The starting design is an antibody Fv that sits against a DUF1659 domain-containing protein from Enterococcus. All structures and outcomes here come from computation, and none has been measured.

Target: MIQKLSTKLQVQLSVPGVEKLKKITFSNVVDNPEEAEIIKLGEIMTELDQDDTLLDGVIITSQSRVTKN

Starting design: VH: QVQLVQSGAEVKKPGASVKVSCKASGYTFTDYILHWVRQAPGQGLEWMGYISPNRGKASYHQNFKDRVTMTRDTSISTAYMELSRLRSDDTAVYYCARDGPLGDGISGLDIWGQGTTVTVSS VL: DIVMSQSPSSLSASVGDRVTITCKSSQSISLKFLLQLLRAWYQQKPGKSPKLLIYWASNRVSGVPDRFSGSGSGTDFTLTISSLQPEDFATYYCQQFLKDLTFGQGTKLEIK

A model of the two together, with the target as the first chain:
């Protein structure tokens, strides 16, 4: 049995003229977000951003627990 | 202490303009998006738009796009909302509000100004 | 345009009651994750500014009593007060933020 515990999203934005990615973290996200919705979240973040950023990608971090039950 | 303090009440005639100020303190002004929301007497909340204080970039609700201008002065941590061609149905309390208990936007309006009453009457 | 339909528009309840306020988005089910993530609830007492209670559909702001809870499924999400207190007399608003920020029309909660 696999039990989902947590999901975290890190939206990564590229900033023109800056080598380091801008990172925005969403913790305790609902389970199993769909790829299209994750990308839409990233696009919303670029629209809100102060630096004319571009969406580079989103890192998904998930924790699950496996038991014999 | 984190707070937003708005300018005082205004009484205007139809056709005039009003400019409401919102001074931020207790946090880094350029790190948080500021929204403007109004509430007519006995009515619900109506979102007008937001400004990103770092770049001064604003986005307006379609209903206000032709009449609203949102600006800021980062040197005094103050945002402004100007509404032109006022009508009697623009009578409302106007709020500024900071986006995000986490500072990233889109997490909710966690700090609100006290509101500025604008009355438009002939 | 996205419409946020809030129900009931008003209700009257006794101290100790469990009350539930529902908000429904006109947005399609294909944005289910975003609708749940980008949602908030506000309390507003007469003559006061709104106060954020819940963000990201279910996260309480620090200092908000644990009798307040939020949940959501698809286009629907709810605010529940598990045991109503006299200080909970207020108007409650749901909110969604995608491209535009949209409020529900409000629910006036009266305490006997």
């Amino acid at each position: 049995m696999i039990q989902k515990l947590s999901t975290k999203l890190q939206v990564q934005l590229s900033v023109p003229g800056v080598e380091k990615l801008k990172k925005i973290t969403f913790s305790n996200v609902v389970d199993n977000p769909e790829e299209a919705e994750i990308i839409k979240l990233g696009e919303i973040m670029t629209e809100l951003d102060q630096d004319d950023t571009l969406l580079d990608g989103v890192i998904i971090t998930s924790q699950s627990r496996v038991t014999k039950n | 202490q984190v707070q937003l303090v708005q300018s005082g009440a205004e009484v205007k005639k139809p056709g005039a303009s009003v400019k409401v100020s919102c001074k931020a303190s207790g946090y880094t002004f350029t790190d948080y998006i500021l929204h403007w929301v109004r509430q007519a007497p006995g009515q619900g909340l109506e979102w007008m738009g937001y400004i990103s204080p770092n770049r001064g970039k604003a986005s307006y609700h379609q209903n206000f796009k032709d009449r609203v201008t949102m600006t800021r002065d980062t040197s005094i941590s103050t945002a402004y909302m100007e509404l032109s061609r006022l009508r009697s149905d623009d009578t409302a309390v106007y709020y500024c509000a900071r986006d995000g208990p986490l500072g990233d936007g889109i997490s909710g309006l966690d700090i609100w100004g006290q509101g500025t009453t604008v009355t438009v009457s002939s | 345009d996205i419409v946020m339909s809030q129900s009931p528009s008003s209700l009257s309840a006794s101290v100790g009651d469990r009350v539930t306020i529902t908000c429904k988005s006109s947005q399609s089910i294909s944005l289910k994750f975003l609708l749940q993530l980008l949602r908030a609830w506000y309390q507003q007492k007469p003559g006061k500014s709104p106060k954020l209670l819940i963000y990201w559909a279910s996260n309480r702001v620090s200092g908000v009593p644990d009798r307040f809870s939020g949940s959501g499924s698809g286009t629907d999400f709810t605010l529940t007060i598990s045991s109503l207190q006299p200080e909970d007399f207020a108007t409650y608003y749901c909110q969604q933020f995608l491209k535009d920020l949209t409020f529900g029309q409000g629910t006036k909660l009266e305490i006997k």

Binder residues are marked HC (heavy chain) or LC (light chain), and unmarked residues are the target's. Numbering is sequential along each chain.

CDR-L1 covers a hydrophobic patch around Phe26, Val29 and Leu41, and its backbone hydrogen-bonds to Glu37 on a target helix. Farther along that helix, HC Ile33, HC Tyr50, HC Ile106 and LC Phe97 surround Leu48, while HC Arg55 reaches the acidic loop beyond.

Does HC Y50F + LC L34H give better affinity than the start? HC Tyr50 rests on Leu48, and LC Leu34 meets Glu37, Lys40 and Leu41.

Result: No, predicted affinity is poorer, and the start remains the parent, the best design so far. The mutant cannot be placed reliably, and either the lost hydroxyl or the more polar histidine could be responsible.

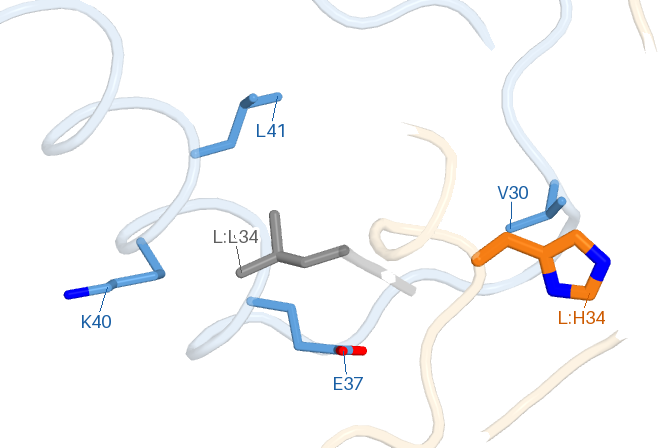
LC L34H is overlaid on the parent's pose near Val30, Glu37, Lys40 and Leu41, with the old side chain gray, the new orange and target residues blue. Dashes in these pictures mark polar contacts in a single prediction; a bond that most other predictions lack is treated as absent in the text.

Does LC S30K impair binding? The serine only grazes Glu37.

Result: No, predicted binding is left intact, and the parent stays. The pose is uncertain, but a positive charge at this fringe seems to add little.

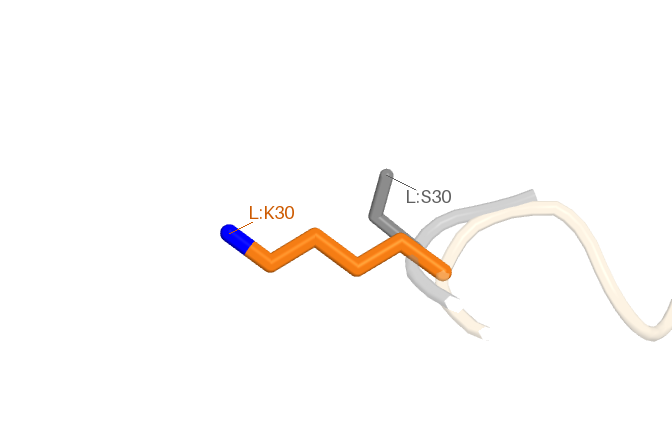
LC S30K is shown with no target residue close enough to draw.

Suppose LC Q36Y replaces the glutamine lying against Val30. What happens to binding?

Result: Little change is predicted, so the parent is kept. The new contacts are unclear, though the site appears to tolerate a ring.

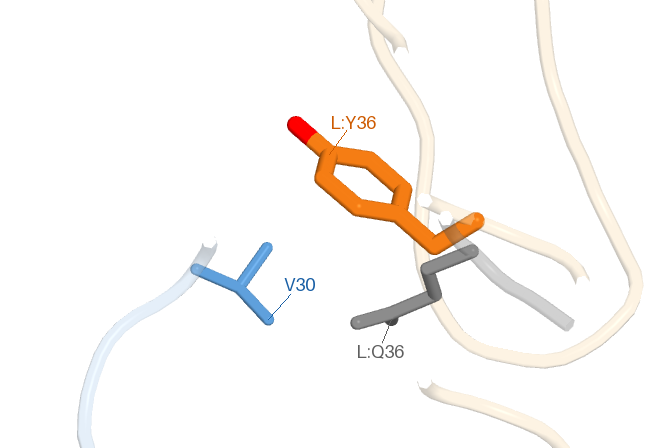
LC Q36Y is shown beside Val30.

Does LC Q36S, which shortens that same neighbor of Val30, hurt binding?

Result: No, it is predicted to be essentially neutral and is not adopted. Its pose is also uncertain, but side-chain size seems to matter little here in this parent.

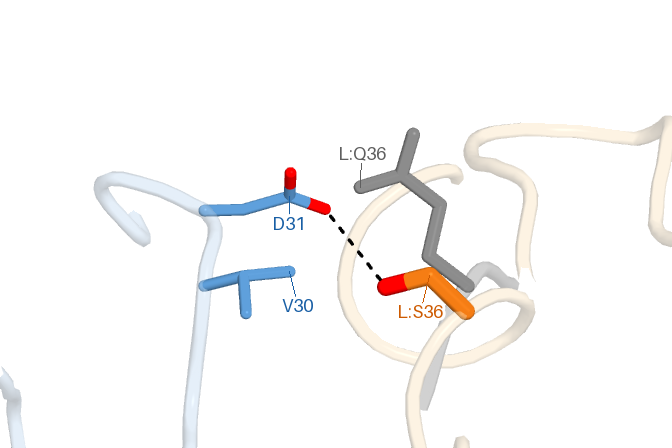
LC Q36S is shown with Val30 and Asp31.

True or false: LC F33L boosts affinity. The phenylalanine nestles among Leu9, Val29, Val30, Pro33, Glu37, Ile38 and Leu41.

Result: True, predicted affinity goes up, and this mutant becomes the parent. Leucine keeps all those partners except Leu41. LC Leu31 now meets Glu37, while LC Gln36 reaches Val29 and hydrogen-bonds to the Asn28 backbone. A smaller hydrophobic side chain may let the loop settle closer.

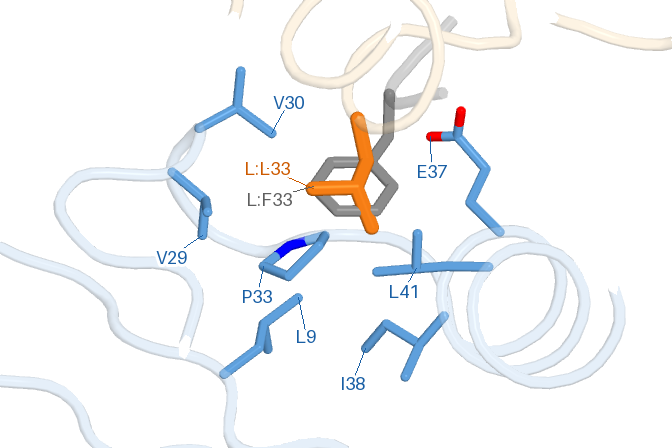
LC F33L is shown among Leu9, Val29, Pro33, Ile38 and Leu41.

Does HC R55K + LC L34Y improve binding? The arginine touches Gln50 and forms a salt bridge with Asp52, and the leucine lies against Lys40 and Leu41.

Result: No, predicted binding is worse, and the parent stands. Lysine's shorter reach or tyrosine's bulk could be the cause, but there is no dependable structure to consult.

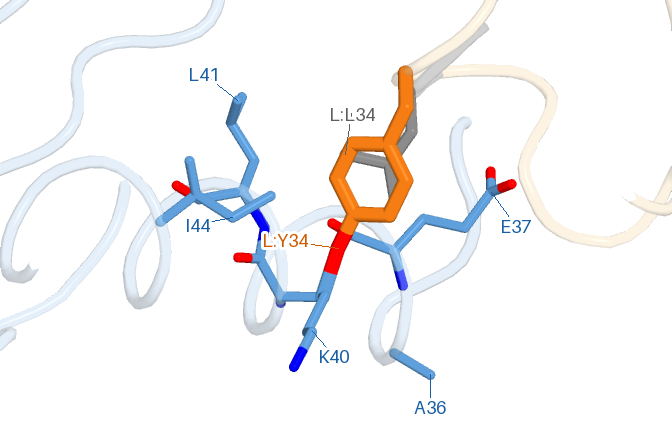
LC L34Y is shown near Glu37, Lys40, Leu41 and Ile44.

Does HC G103Y + LC L38F give better affinity than the parent has? The glycine makes no lasting contact, and the leucine just brushes Ile44.

Result: Yes, predicted affinity is better, and both substitutions carry forward. LC Phe38 presses against Leu41 and Ile44, HC Tyr103 skims Lys23 and Ile24, and HC Arg55 gains a salt bridge with Asp51. Fuller coverage of the hydrophobic helix face may help, although neither substitution can be credited alone.

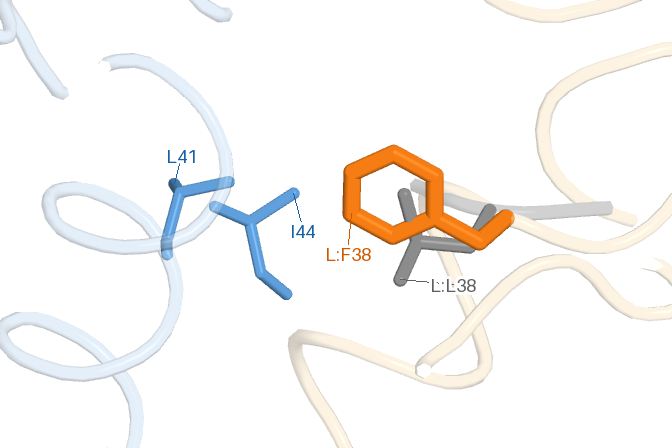
LC L38F is shown with Leu41 and Ile44.

Does HC Y50L impair binding? The tyrosine sits against Leu48.

Result: Yes, predicted binding is severely impaired, and the tyrosine stays. Leucine still touches Leu48, as HC Ile106 now does, but HC Leu102 loses Met45 and Leu48. Hydrophobicity alone seems insufficient, so the ring's shape or its hydroxyl may matter.

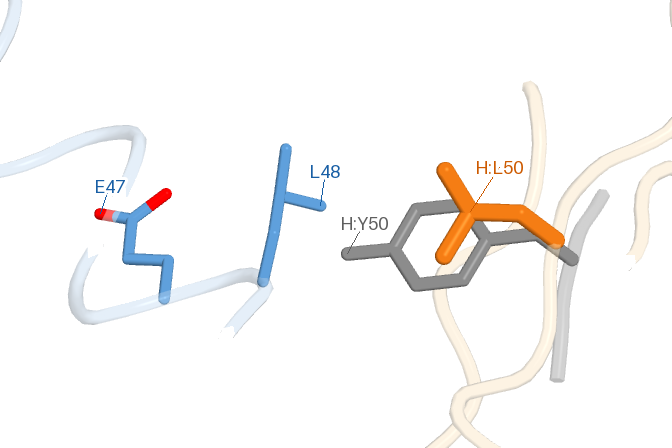
HC Y50L is shown with Glu47 and Leu48.

Suppose LC L37N replaces the leucine touching Phe26 and Leu41. What happens to binding?

Result: It is predicted to weaken greatly, so the leucine is retained. No trustworthy pose emerges, but a polar amide would probably give up water here without finding hydrogen-bond partners.

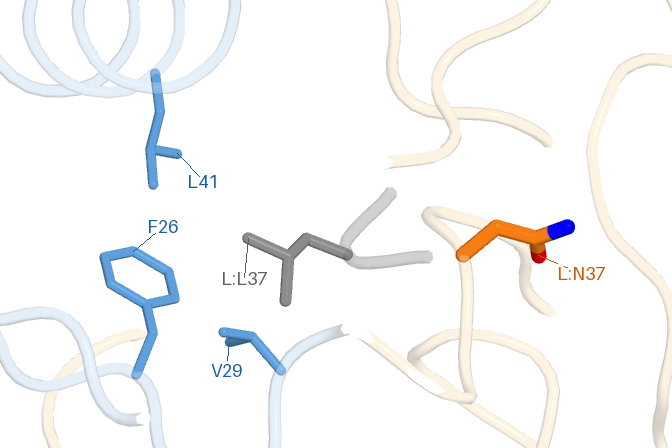
LC L37N is overlaid on the parent's pose near Phe26, Val29 and Leu41.

Does LC K32L + LC Q36F hurt binding? The lysine's backbone bonds to Glu37. The glutamine lies against Val29 and Val30 and hydrogen-bonds to the backbones of Asn28 and Val30.

Result: Yes, predicted binding suffers badly, and the pair is dropped. The geometry is unresolved, but phenylalanine cannot make glutamine's side-chain hydrogen bonds, and leucine removes a positive charge near Glu37. Either could contribute.

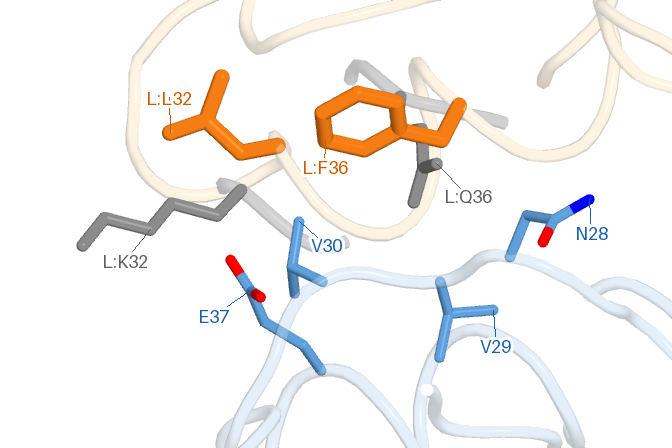
LC K32L + LC Q36F is shown with Asn28, Val29, Val30 and Glu37.

True or false: LC L31N boosts affinity. The leucine leans on Glu37.

Result: True, predicted affinity rises, making this the parent. Asparagine keeps the contact and adds a hydrogen bond to the Glu37 backbone. LC Lys32 gains a salt bridge with Glu37, and LC Leu37 reaches Val29. These gains apparently outweigh losing the HC Arg55 bridge to Asp51 and the backbone bonds from LC Leu33 and LC Leu34 to Glu37.

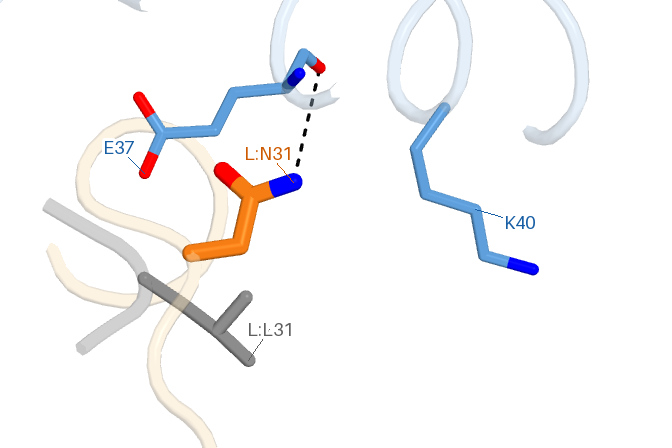
LC L31N is shown with Glu37 and Lys40.

Does HC R55Y + LC L33N improve binding? The arginine now contacts Asp49 and Gln50, and the leucine fills the pocket around Leu9, Val29, Ile38 and Leu41.

Result: No, predicted binding is far worse, and the parent is unchanged. The mutant's placement is doubtful. Burying an amide and removing a charge beside an acidic loop are both plausible costs.

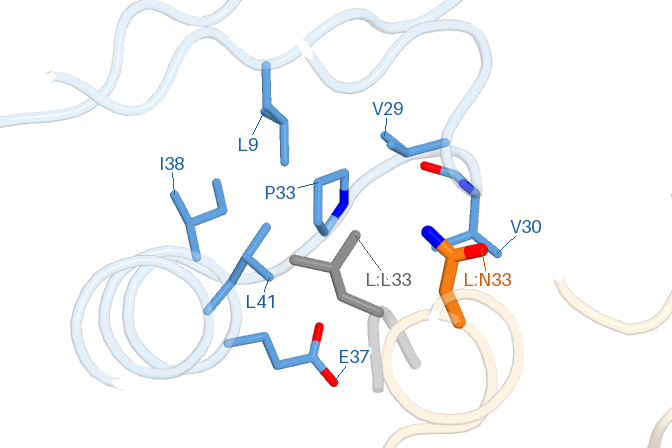
LC L33N is overlaid on the parent's pose among Leu9, Val29, Ile38 and Leu41.

Does HC S52K give better affinity than the parent has? The serine makes only glancing contact with Leu48 and Asp49.

Result: No, predicted affinity is about equal, so serine stays. Lysine touches Leu48 and bonds to the Glu47 and Asp49 backbones, and HC Asn54 engages Gln50 and Asp51. However, HC Pro101 loses Leu48 and HC Leu102 loses Asp49, which may cancel the gains.

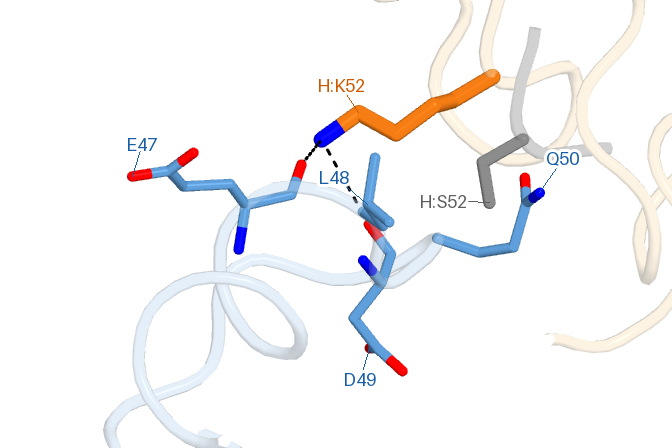
HC S52K is shown with Glu47, Leu48, Asp49 and Gln50.

Does HC R55K alone impair binding? The arginine lies along Asp49 and Gln50 and hydrogen-bonds to the Asp49 backbone.

Result: Yes, predicted binding is impaired, and arginine is kept. Lysine scarcely reaches Gln50 and Asp51. Because the charge is the same, arginine's length and broad hydrogen-bonding tip probably matter.

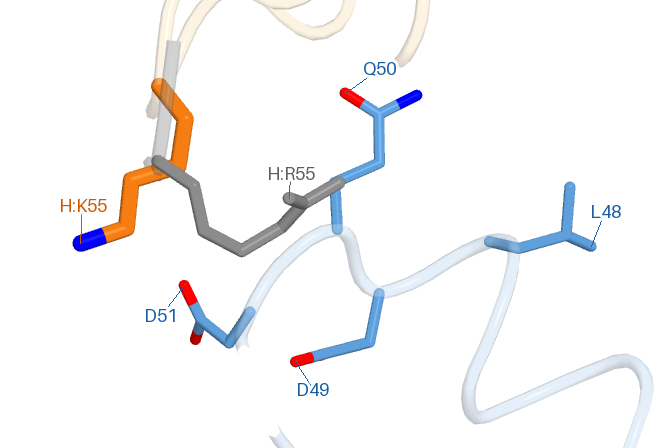
HC R55K is shown with Leu48, Asp49, Gln50 and Asp51.

Suppose HC I106G removes an isoleucine that has no consistent target contact in this parent. What happens to binding?

Result: It is predicted to weaken, and the parent stands. Glycine grazes Phe26 and HC Tyr103 gains Ile24 and Met45, but HC Pro101 loses Leu48 and HC Leu102 loses Asp49. The isoleucine may act indirectly by holding CDR-H3 in shape.

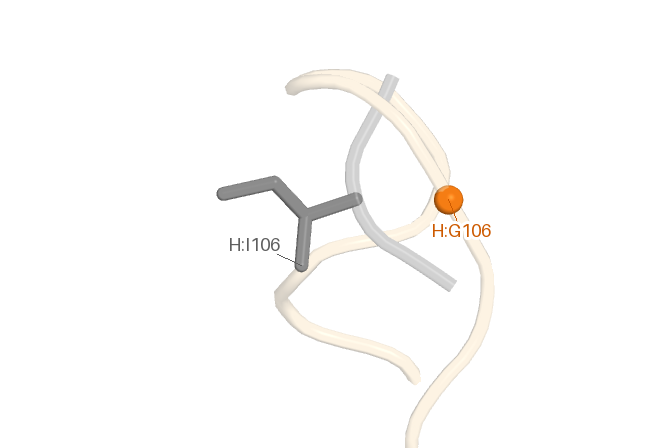
HC I106G is shown with no target residue near enough to draw.

Does LC K32W hurt binding? The lysine touches Val30 and holds Glu37 through both a salt bridge and a backbone hydrogen bond.

Result: Yes, predicted binding suffers greatly, so lysine stays. Tryptophan keeps only the backbone bond, and contacts with Pro33, Leu48 and Asp49 are lost elsewhere. Positive charge likely matters here, which also fits the earlier mutant containing LC K32L.

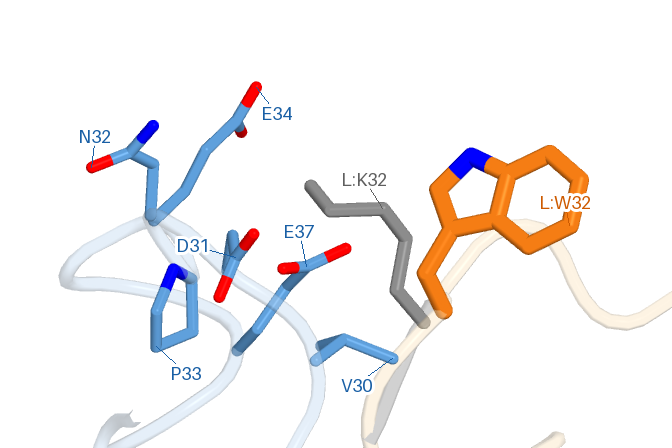
LC K32W is shown near Val30, Asp31, Pro33, Glu34 and Glu37.

True or false: HC L102G + HC D104G boosts affinity. The leucine covers Leu48 and Asp49, while the aspartate only brushes Thr25.

Result: False, predicted affinity falls sharply, and neither is kept. HC Gly102 holds no stable contact, and HC Gly104 skims Ile24 and Met45. HC Pro101 loses Leu48 and LC Trp56 loses Ser27, although HC Ile106 gains Leu48 and LC Phe38 gains Ile44. Lost packing and a floppier loop could both contribute.

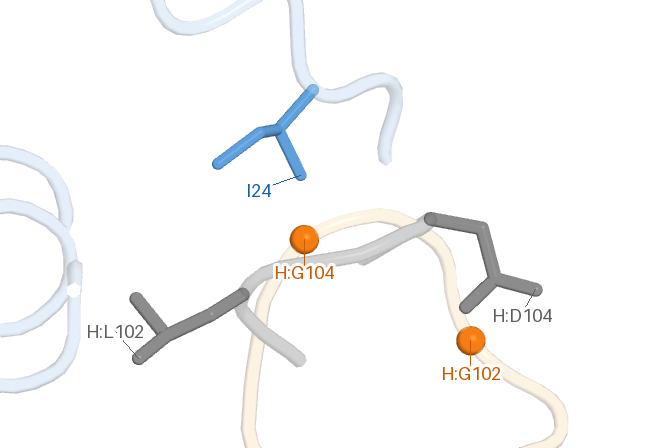
HC L102G + HC D104G is shown near Ile24, with the parent overlaid on the mutant's pose.

The best design overall carries HC G103Y + LC L31N + LC F33L + LC L38F and is predicted to bind far better than the start, through a confidently modeled interface.

Final design: VH: QVQLVQSGAEVKKPGASVKVSCKASGYTFTDYILHWVRQAPGQGLEWMGYISPNRGKASYHQNFKDRVTMTRDTSISTAYMELSRLRSDDTAVYYCARDGPLYDGISGLDIWGQGTTVTVSS VL: DIVMSQSPSSLSASVGDRVTITCKSSQSISNKLLLQLFRAWYQQKPGKSPKLLIYWASNRVSGVPDRFSGSGSGTDFTLTISSLQPEDFATYYCQQFLKDLTFGQGTKLEIK

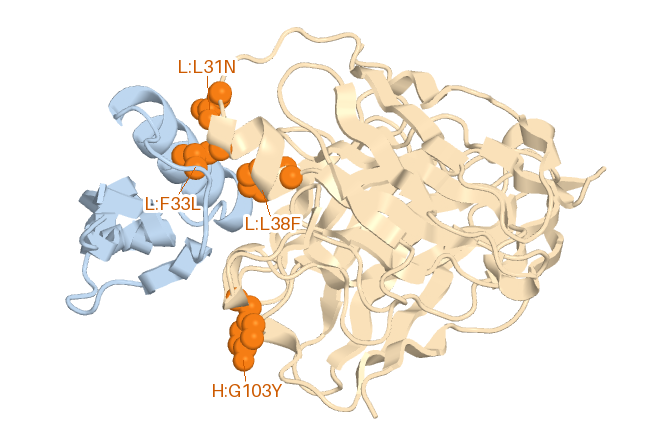
The final complex is shown with the target pale blue, the binder pale orange and side chains that differ from the start as orange spheres.

What does this target want from a binder? The predictions favor hydrophobic coverage of the patch around Phe26, Val29 and Leu41: leucine over phenylalanine at LC 33, leucine at LC 37, and phenylalanine at LC 38, the last tested only together with HC Tyr103. At the rim they favor polar partners, with LC Asn31 and LC Lys32 holding Glu37, and LC Gln36 bonding to the target's backbone. Around Leu48 and the loop after it, they favor HC Arg55, a CDR-H3 that keeps its hydrophobic side chains, and HC Tyr50, which in the final model also hydrogen-bonds to Gln50 and the Glu47 backbone.

They disfavor polar side chains in the hydrophobic patch, loss of the charge at LC 32, leucine at HC 50, lysine at HC 55 and extra glycines in CDR-H3.